# A minibinder sheet against an M23 peptidase domain

The starting design is an 87-residue minibinder that lays a four-stranded sheet against the strands and nearby loops of its target, a peptidase M23 domain-containing protein from Microbacterium. All structures and binding effects described here are computed, not measured.

Target sequence: MDVTAAVGTAVGAPADGVVAFQGVVVDRPVLTIRHADGLVSSFEPLESTLRAGDTVSRGQEIGRVSTGGHTAPGALHVGVRRDGEYINPMLLFGAVLRARLLPCCGT

Starting binder sequence: DIKEIRKKLEKLLKELKDNGIKGFMKDFKDLAKSIKGVNKVDVSLTENSDSFYVNFAMASDEFFFYGWATMSKDGEVVSSDFEIRED

In the middle of the interface, the binder's Tyr66 and Trp68 cover a largely nonpolar patch formed by the target's Ala20, Phe21, Val30, Thr32 and Val40. On one side, binder strands 1 and 2 make hydrogen bonds to the target's backbone. On the other, strand 4 forms salt bridges with the target's Arg28, Glu44 and Arg81.

Each candidate carries one mutation and is compared with the template, the best design so far.

## Strands 1 and 2 along the target's backbone

The N55Y candidate is predicted to bind more weakly than the starting design. On binder strand 2, Asn55 hydrogen-bonds to the backbone of target Ala20 and rests against Phe21. Tyrosine may be too long to keep that bond, though this candidate cannot be placed reliably on the target.

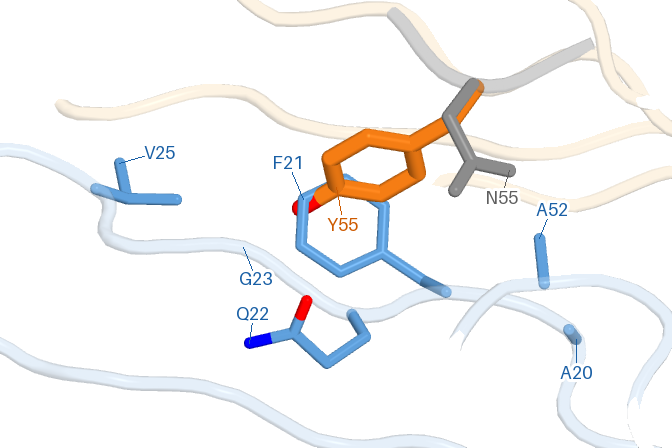
N55Y overlaid on the template's pose near target Ala20, Phe21 and Gln22, with the old side chain gray, the new one orange and target residues blue. These views use one predicted model apiece and draw its polar contacts as dashes; the description keeps to bonds found in a majority of the models.

N48Q, on strand 1, is expected to reduce affinity. The binder's Asn48 only grazes target Gly53, and glutamine offers the same amide on a longer arm. The resulting binding geometry is uncertain, and so light a contact does not explain the loss.

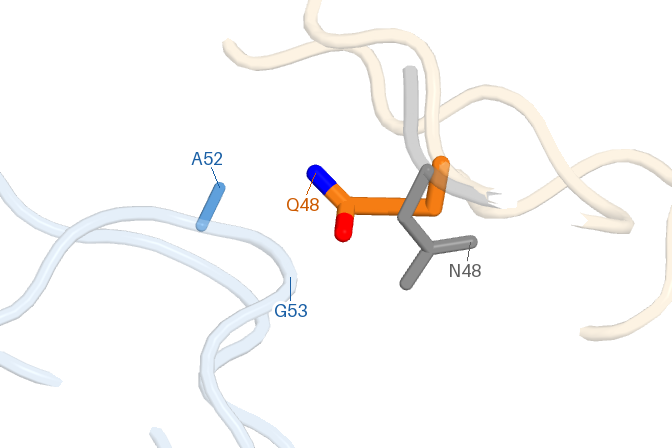
N48Q overlaid on the template's pose beside target Ala52 and Gly53.

## Around the target's arginines

With D87W, the binder is predicted to hold on more weakly. Its terminal Asp87 forms a salt bridge with target Arg28, which a bulky, neutral tryptophan cannot do. No dependable pose emerges, but Arg28 plausibly favors an acidic neighbor.

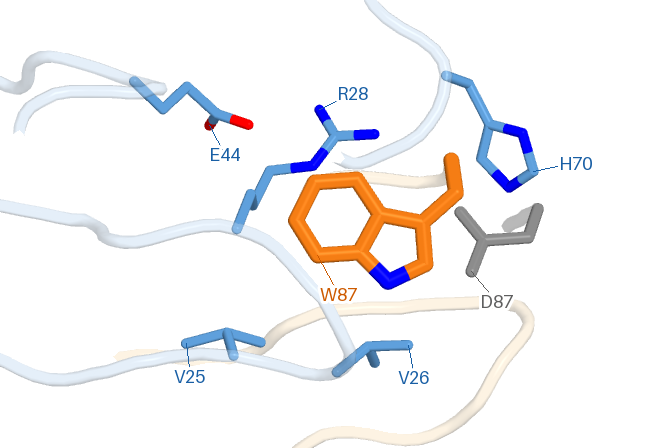
D87W with target Arg28, Glu44 and His70.

D81N is expected to reduce affinity sharply. Asp81, on binder strand 4, pairs with the target's Arg81. Asparagine keeps nearly the same shape without the charge, which points to the salt bridge as the important feature, although the new contacts are unresolved.

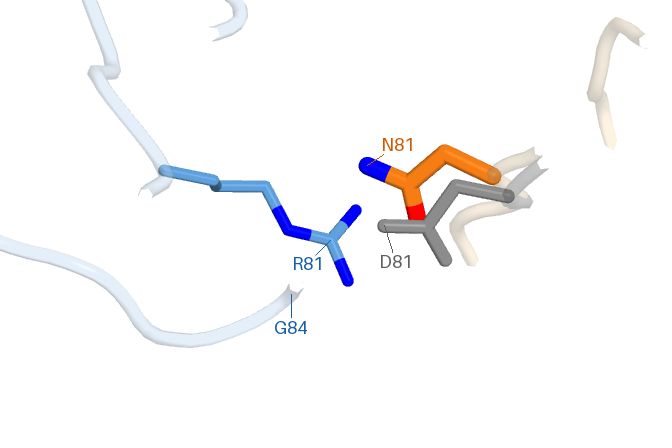
D81N overlaid on the template's pose near target Arg81 and Gly84.

The F64E candidate is predicted to bind more tightly and becomes the template. On binder strand 3, Phe64 lies against target Val25 and Arg28, whereas Glu64 touches Val26 and forms a salt bridge with Arg28. The binder's Asp87 gives up its own bridge to that arginine, and its Trp68 gains contact with target Phe21 and Arg81. An acid held on a strand may be a steadier partner for Arg28 than one at the chain's end.

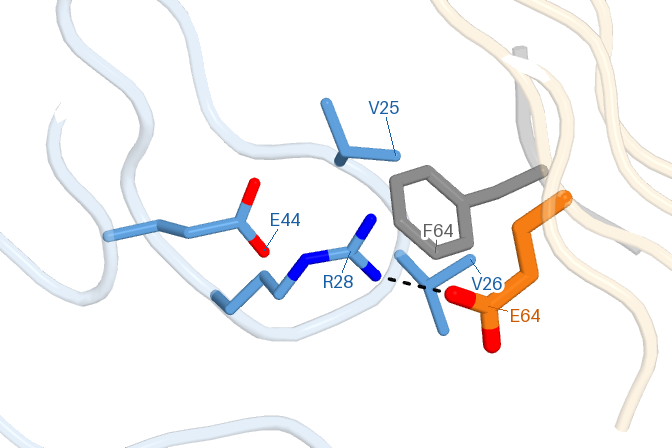
F64E with target Val25, Val26 and Arg28.

## The face of strands 2 and 3

Y66R is predicted to bind much more weakly than this template. The binder's Tyr66 sits on target Phe21, Val25 and Val30. Arginine would bring a charge onto that greasy surface, a likely cost, though the model cannot settle how this candidate docks.

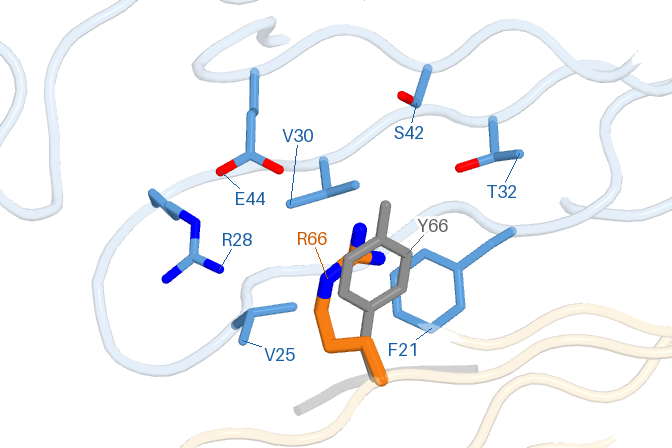
Y66R overlaid on the template's pose among target Phe21, Val25, Arg28 and Val30.

E64I is expected to reduce affinity greatly. The binder's Ile64 contacts target Val25 and Val26 but cannot keep glutamate's salt bridge to Arg28. Other contacts shift too: binder Trp68 leaves target Arg81, while binder Arg85 gains a hydrogen bond to target His77. With both phenylalanine and isoleucine trailing glutamate, charge seems more useful here than nonpolar contact.

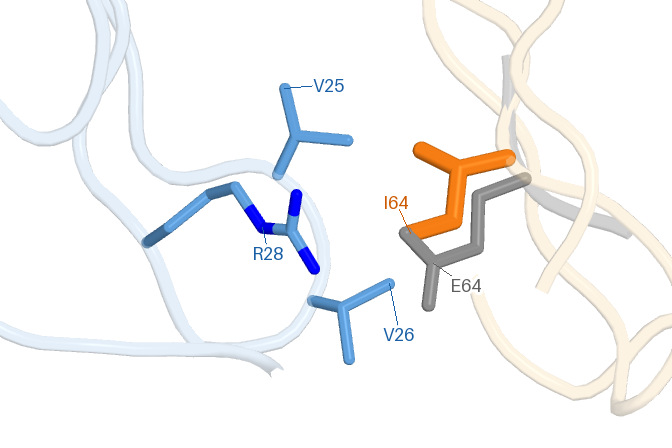
E64I beside target Val25, Val26 and Arg28.

For Y53L, much weaker binding is predicted. On binder strand 2, Tyr53 spreads over target Val18, Ala52 and Gly53. Small residues like these leave a shallow surface that a flat ring probably covers better than branched leucine, whose own placement is uncertain.

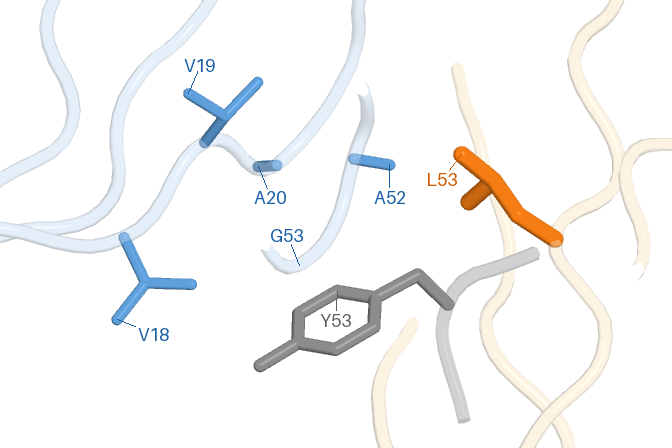
Y53L with target Val18, Ala52 and Gly53.

A57I is expected to enhance affinity, and it joins F64E in the template. Ala57, on binder strand 2, makes no lasting contact with the target, while isoleucine reaches the target's Phe21 and Val25. It appears to fill spare room beside the nonpolar patch, and its beta-branched shape also suits a strand.

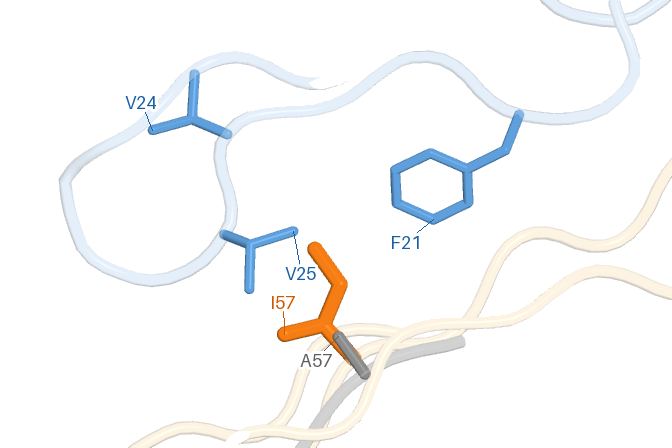
A57I with target Phe21, Val24 and Val25.

## Polar positions around the central patch

The D81W candidate is predicted to bind far more weakly. Tryptophan still leans on target Arg81, but the salt bridge is gone, and binder Trp68 loses touch with the same arginine. A hydrogen bond gained between binder Lys40 and the backbone of target Val24 evidently does not compensate. As with D81N, the missing charge is the likely cause.

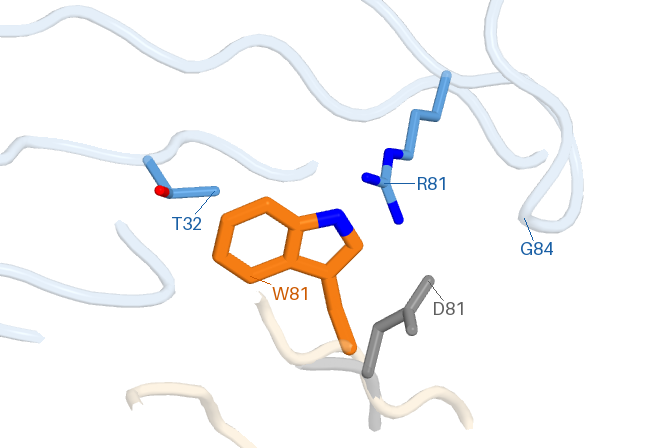
D81W near target Thr32, Arg81 and Gly84.

S51N leaves predicted affinity about the same, so the template keeps serine. Ser51, on binder strand 2, has no consistent target partner, and asparagine merely brushes target Arg34. Binder Thr46 picks up a hydrogen bond to the backbone of target Ala52, without apparent benefit.

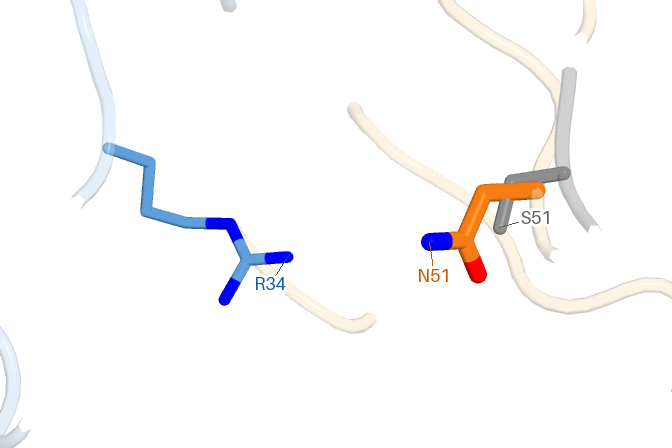
S51N beside target Arg34.

N55S is expected to reduce affinity. In the current template, binder Asn55 hydrogen-bonds to the backbone of target Ala20 and Gln22. Serine keeps the contact with target Phe21 but loses those bonds, even as binder Asp87 gains one to target His70. Taken with N55Y, this suggests that asparagine's amide has the reach this backbone requires.

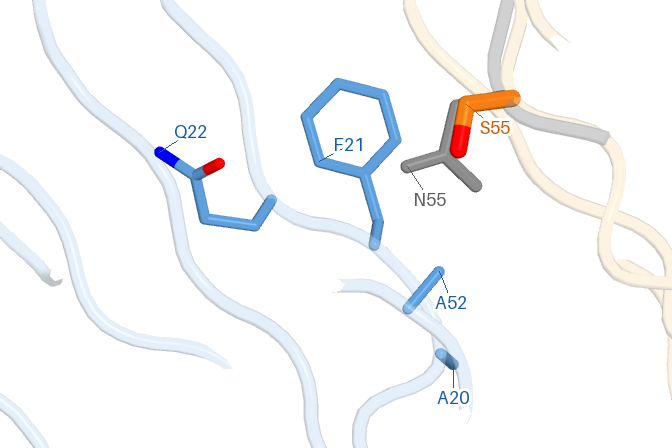
N55S with target Ala20, Phe21 and Gln22.

## The tyrosine contacts

With Y53M, the binder is predicted to bind much more weakly. Flexible methionine replaces the ring that covers target Val18, Ala52 and Gly53, and no trustworthy arrangement of the complex results. Since leucine also falls well short, hydrophobicity alone seems insufficient here.

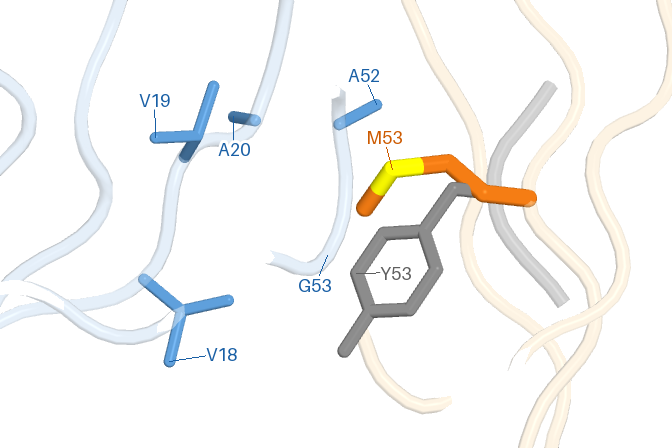
Y53M near target Val18, Ala52 and Gly53.

Y66M is expected to reduce affinity. Methionine touches the same target residues as tyrosine, Phe21, Val25 and Val30, but binder Glu83 loses its salt bridge to target Arg81, while binder Lys40 gains a bond to the backbone of target Val24. A nonpolar chain appears more tolerable here than arginine, though it may fit less snugly than a ring.

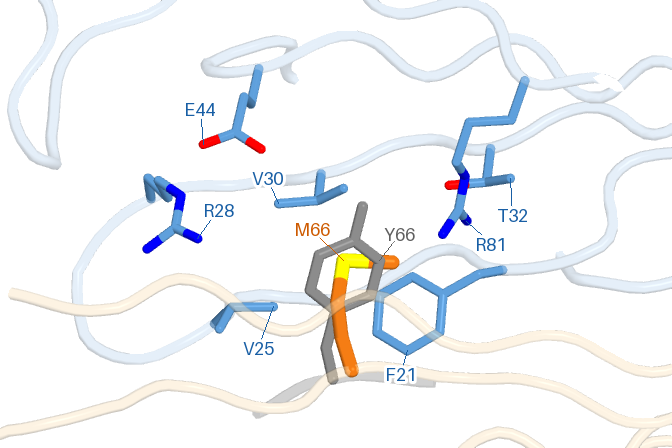
Y66M with target Phe21, Val25, Val30 and Arg81.

## The margins of the interface

The R85E candidate is predicted to bind about as tightly as the template and is not kept. On binder strand 4, Arg85 pairs with target Glu44 while sitting near the like-charged Arg28. Glutamate reverses the arrangement, bridging to Arg28 while crowding Glu44. Either charge meets both attraction and repulsion, which may explain the tie.

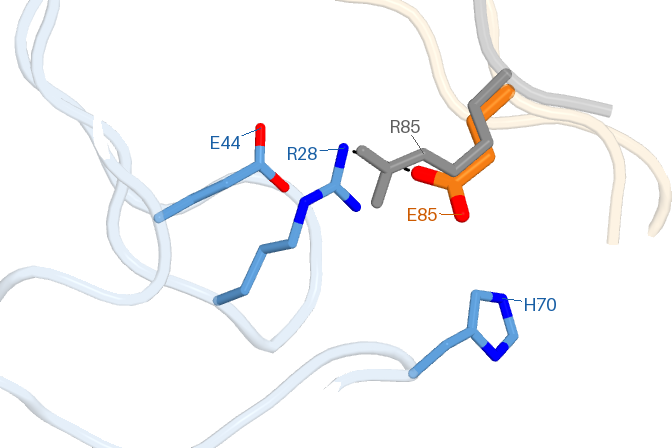
R85E with target Arg28, Glu44 and His70.

F65L is expected to enhance affinity and is carried into the template. Phe65, on binder strand 3, only skims target Val25, and leucine makes no persistent target contact. The contacts do not explain this gain.

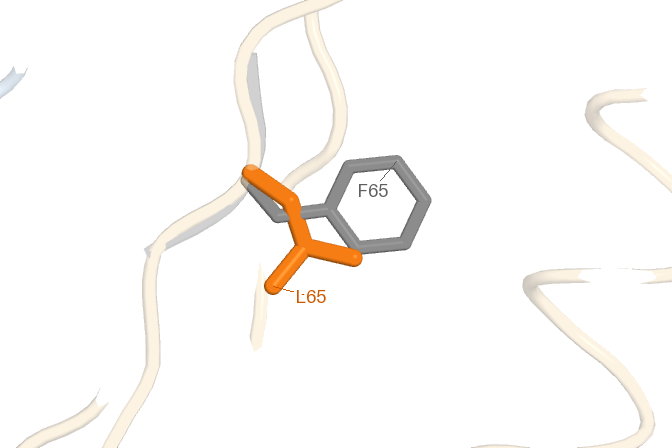
F65L, with no target residue close enough to be drawn.

Made on this template, S51N leaves expected affinity essentially unchanged and is set aside. Again, asparagine just reaches target Arg34 where serine has no regular partner, apparently too faint a touch to matter.

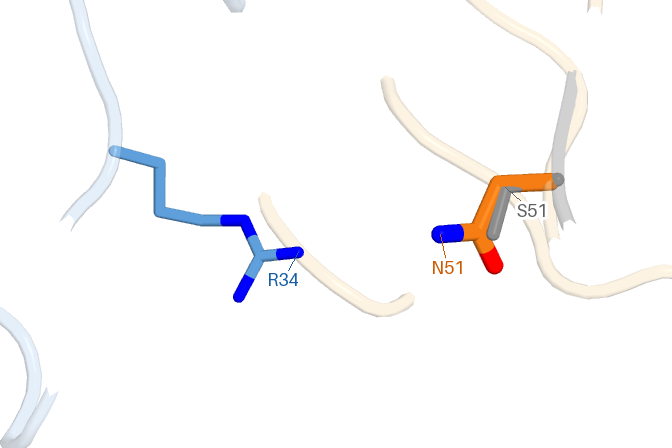
S51N with target Arg34.

T46W is predicted to bind far more weakly. Thr46, on binder strand 1, lightly touches target Ala52, whereas tryptophan lies against target Arg51 and hydrogen-bonds to the Ala52 backbone. However, binder Asn48 and Asn55 lose their bonds to the backbone of target Gly53 and Ala20, respectively, and binder Tyr53 leaves target Val18. The large ring seems to make its contacts by prying its neighbors away.

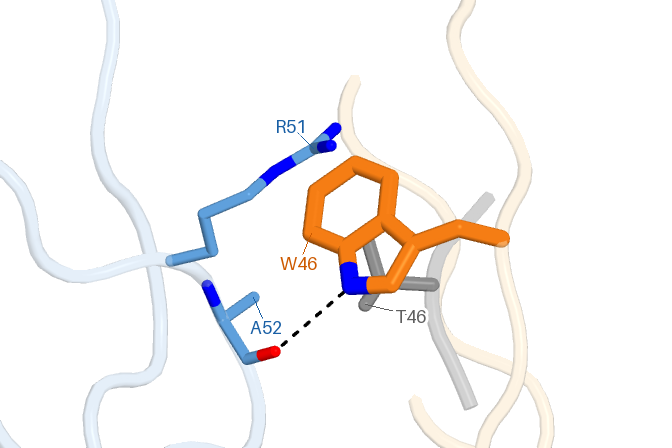
T46W beside target Arg51 and Ala52.

F52Y makes no appreciable difference to predicted affinity and is not retained. Neither ring at this position on binder strand 2 stays in contact with the target, so the added hydroxyl probably has nothing to engage there.

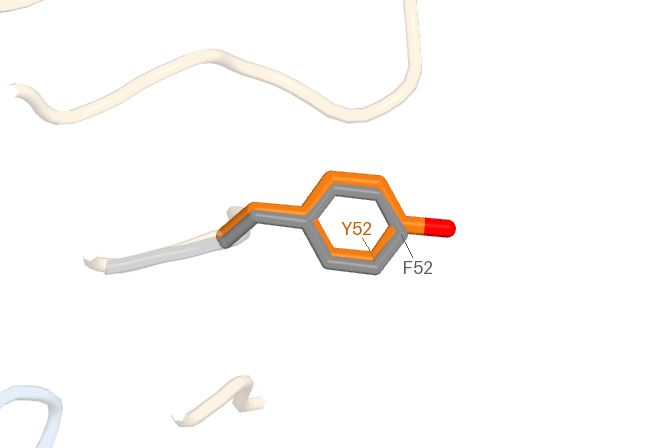
F52Y, with no target residue near enough to show.

## What this target wants from a binder

The best design overall combines F64E, A57I and F65L, and it is predicted to bind much more tightly than the start, through a confidently modelled interface.

Final binder sequence: DIKEIRKKLEKLLKELKDNGIKGFMKDFKDLAKSIKGVNKVDVSLTENSDSFYVNFIMASDEFELYGWATMSKDGEVVSSDFEIRED

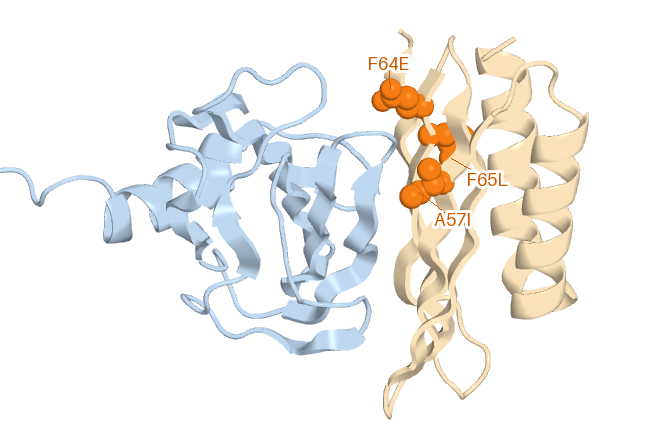
The final complex, with the target pale blue, the binder pale orange and the side chains changed by A57I, F64E and F65L as orange spheres.

The predictions favor a sheet that covers the target's patch around Phe21 and Val25 with hydrophobic side chains: isoleucine at binder position 57 and tyrosine at 66, alongside Trp68, which is well connected but never varied. Nearby, they favor the binder's Tyr53 ring over target Val18, Ala52 and Gly53, and asparagines at binder positions 48 and 55 for bonding to the target's backbone. The target's arginines call for acids, with binder Glu64 facing Arg28 and binder Asp81 facing Arg81. Leucine is preferred to phenylalanine at binder position 65, for reasons the interface does not reveal.

The same predictions argue against neutralizing those acids, trading the contact tyrosines for aliphatic or charged chains, resizing the backbone-binding asparagines, or placing tryptophan at binder position 46 or 87. The mutations tried at binder positions 51, 52 and 85 make little predicted difference.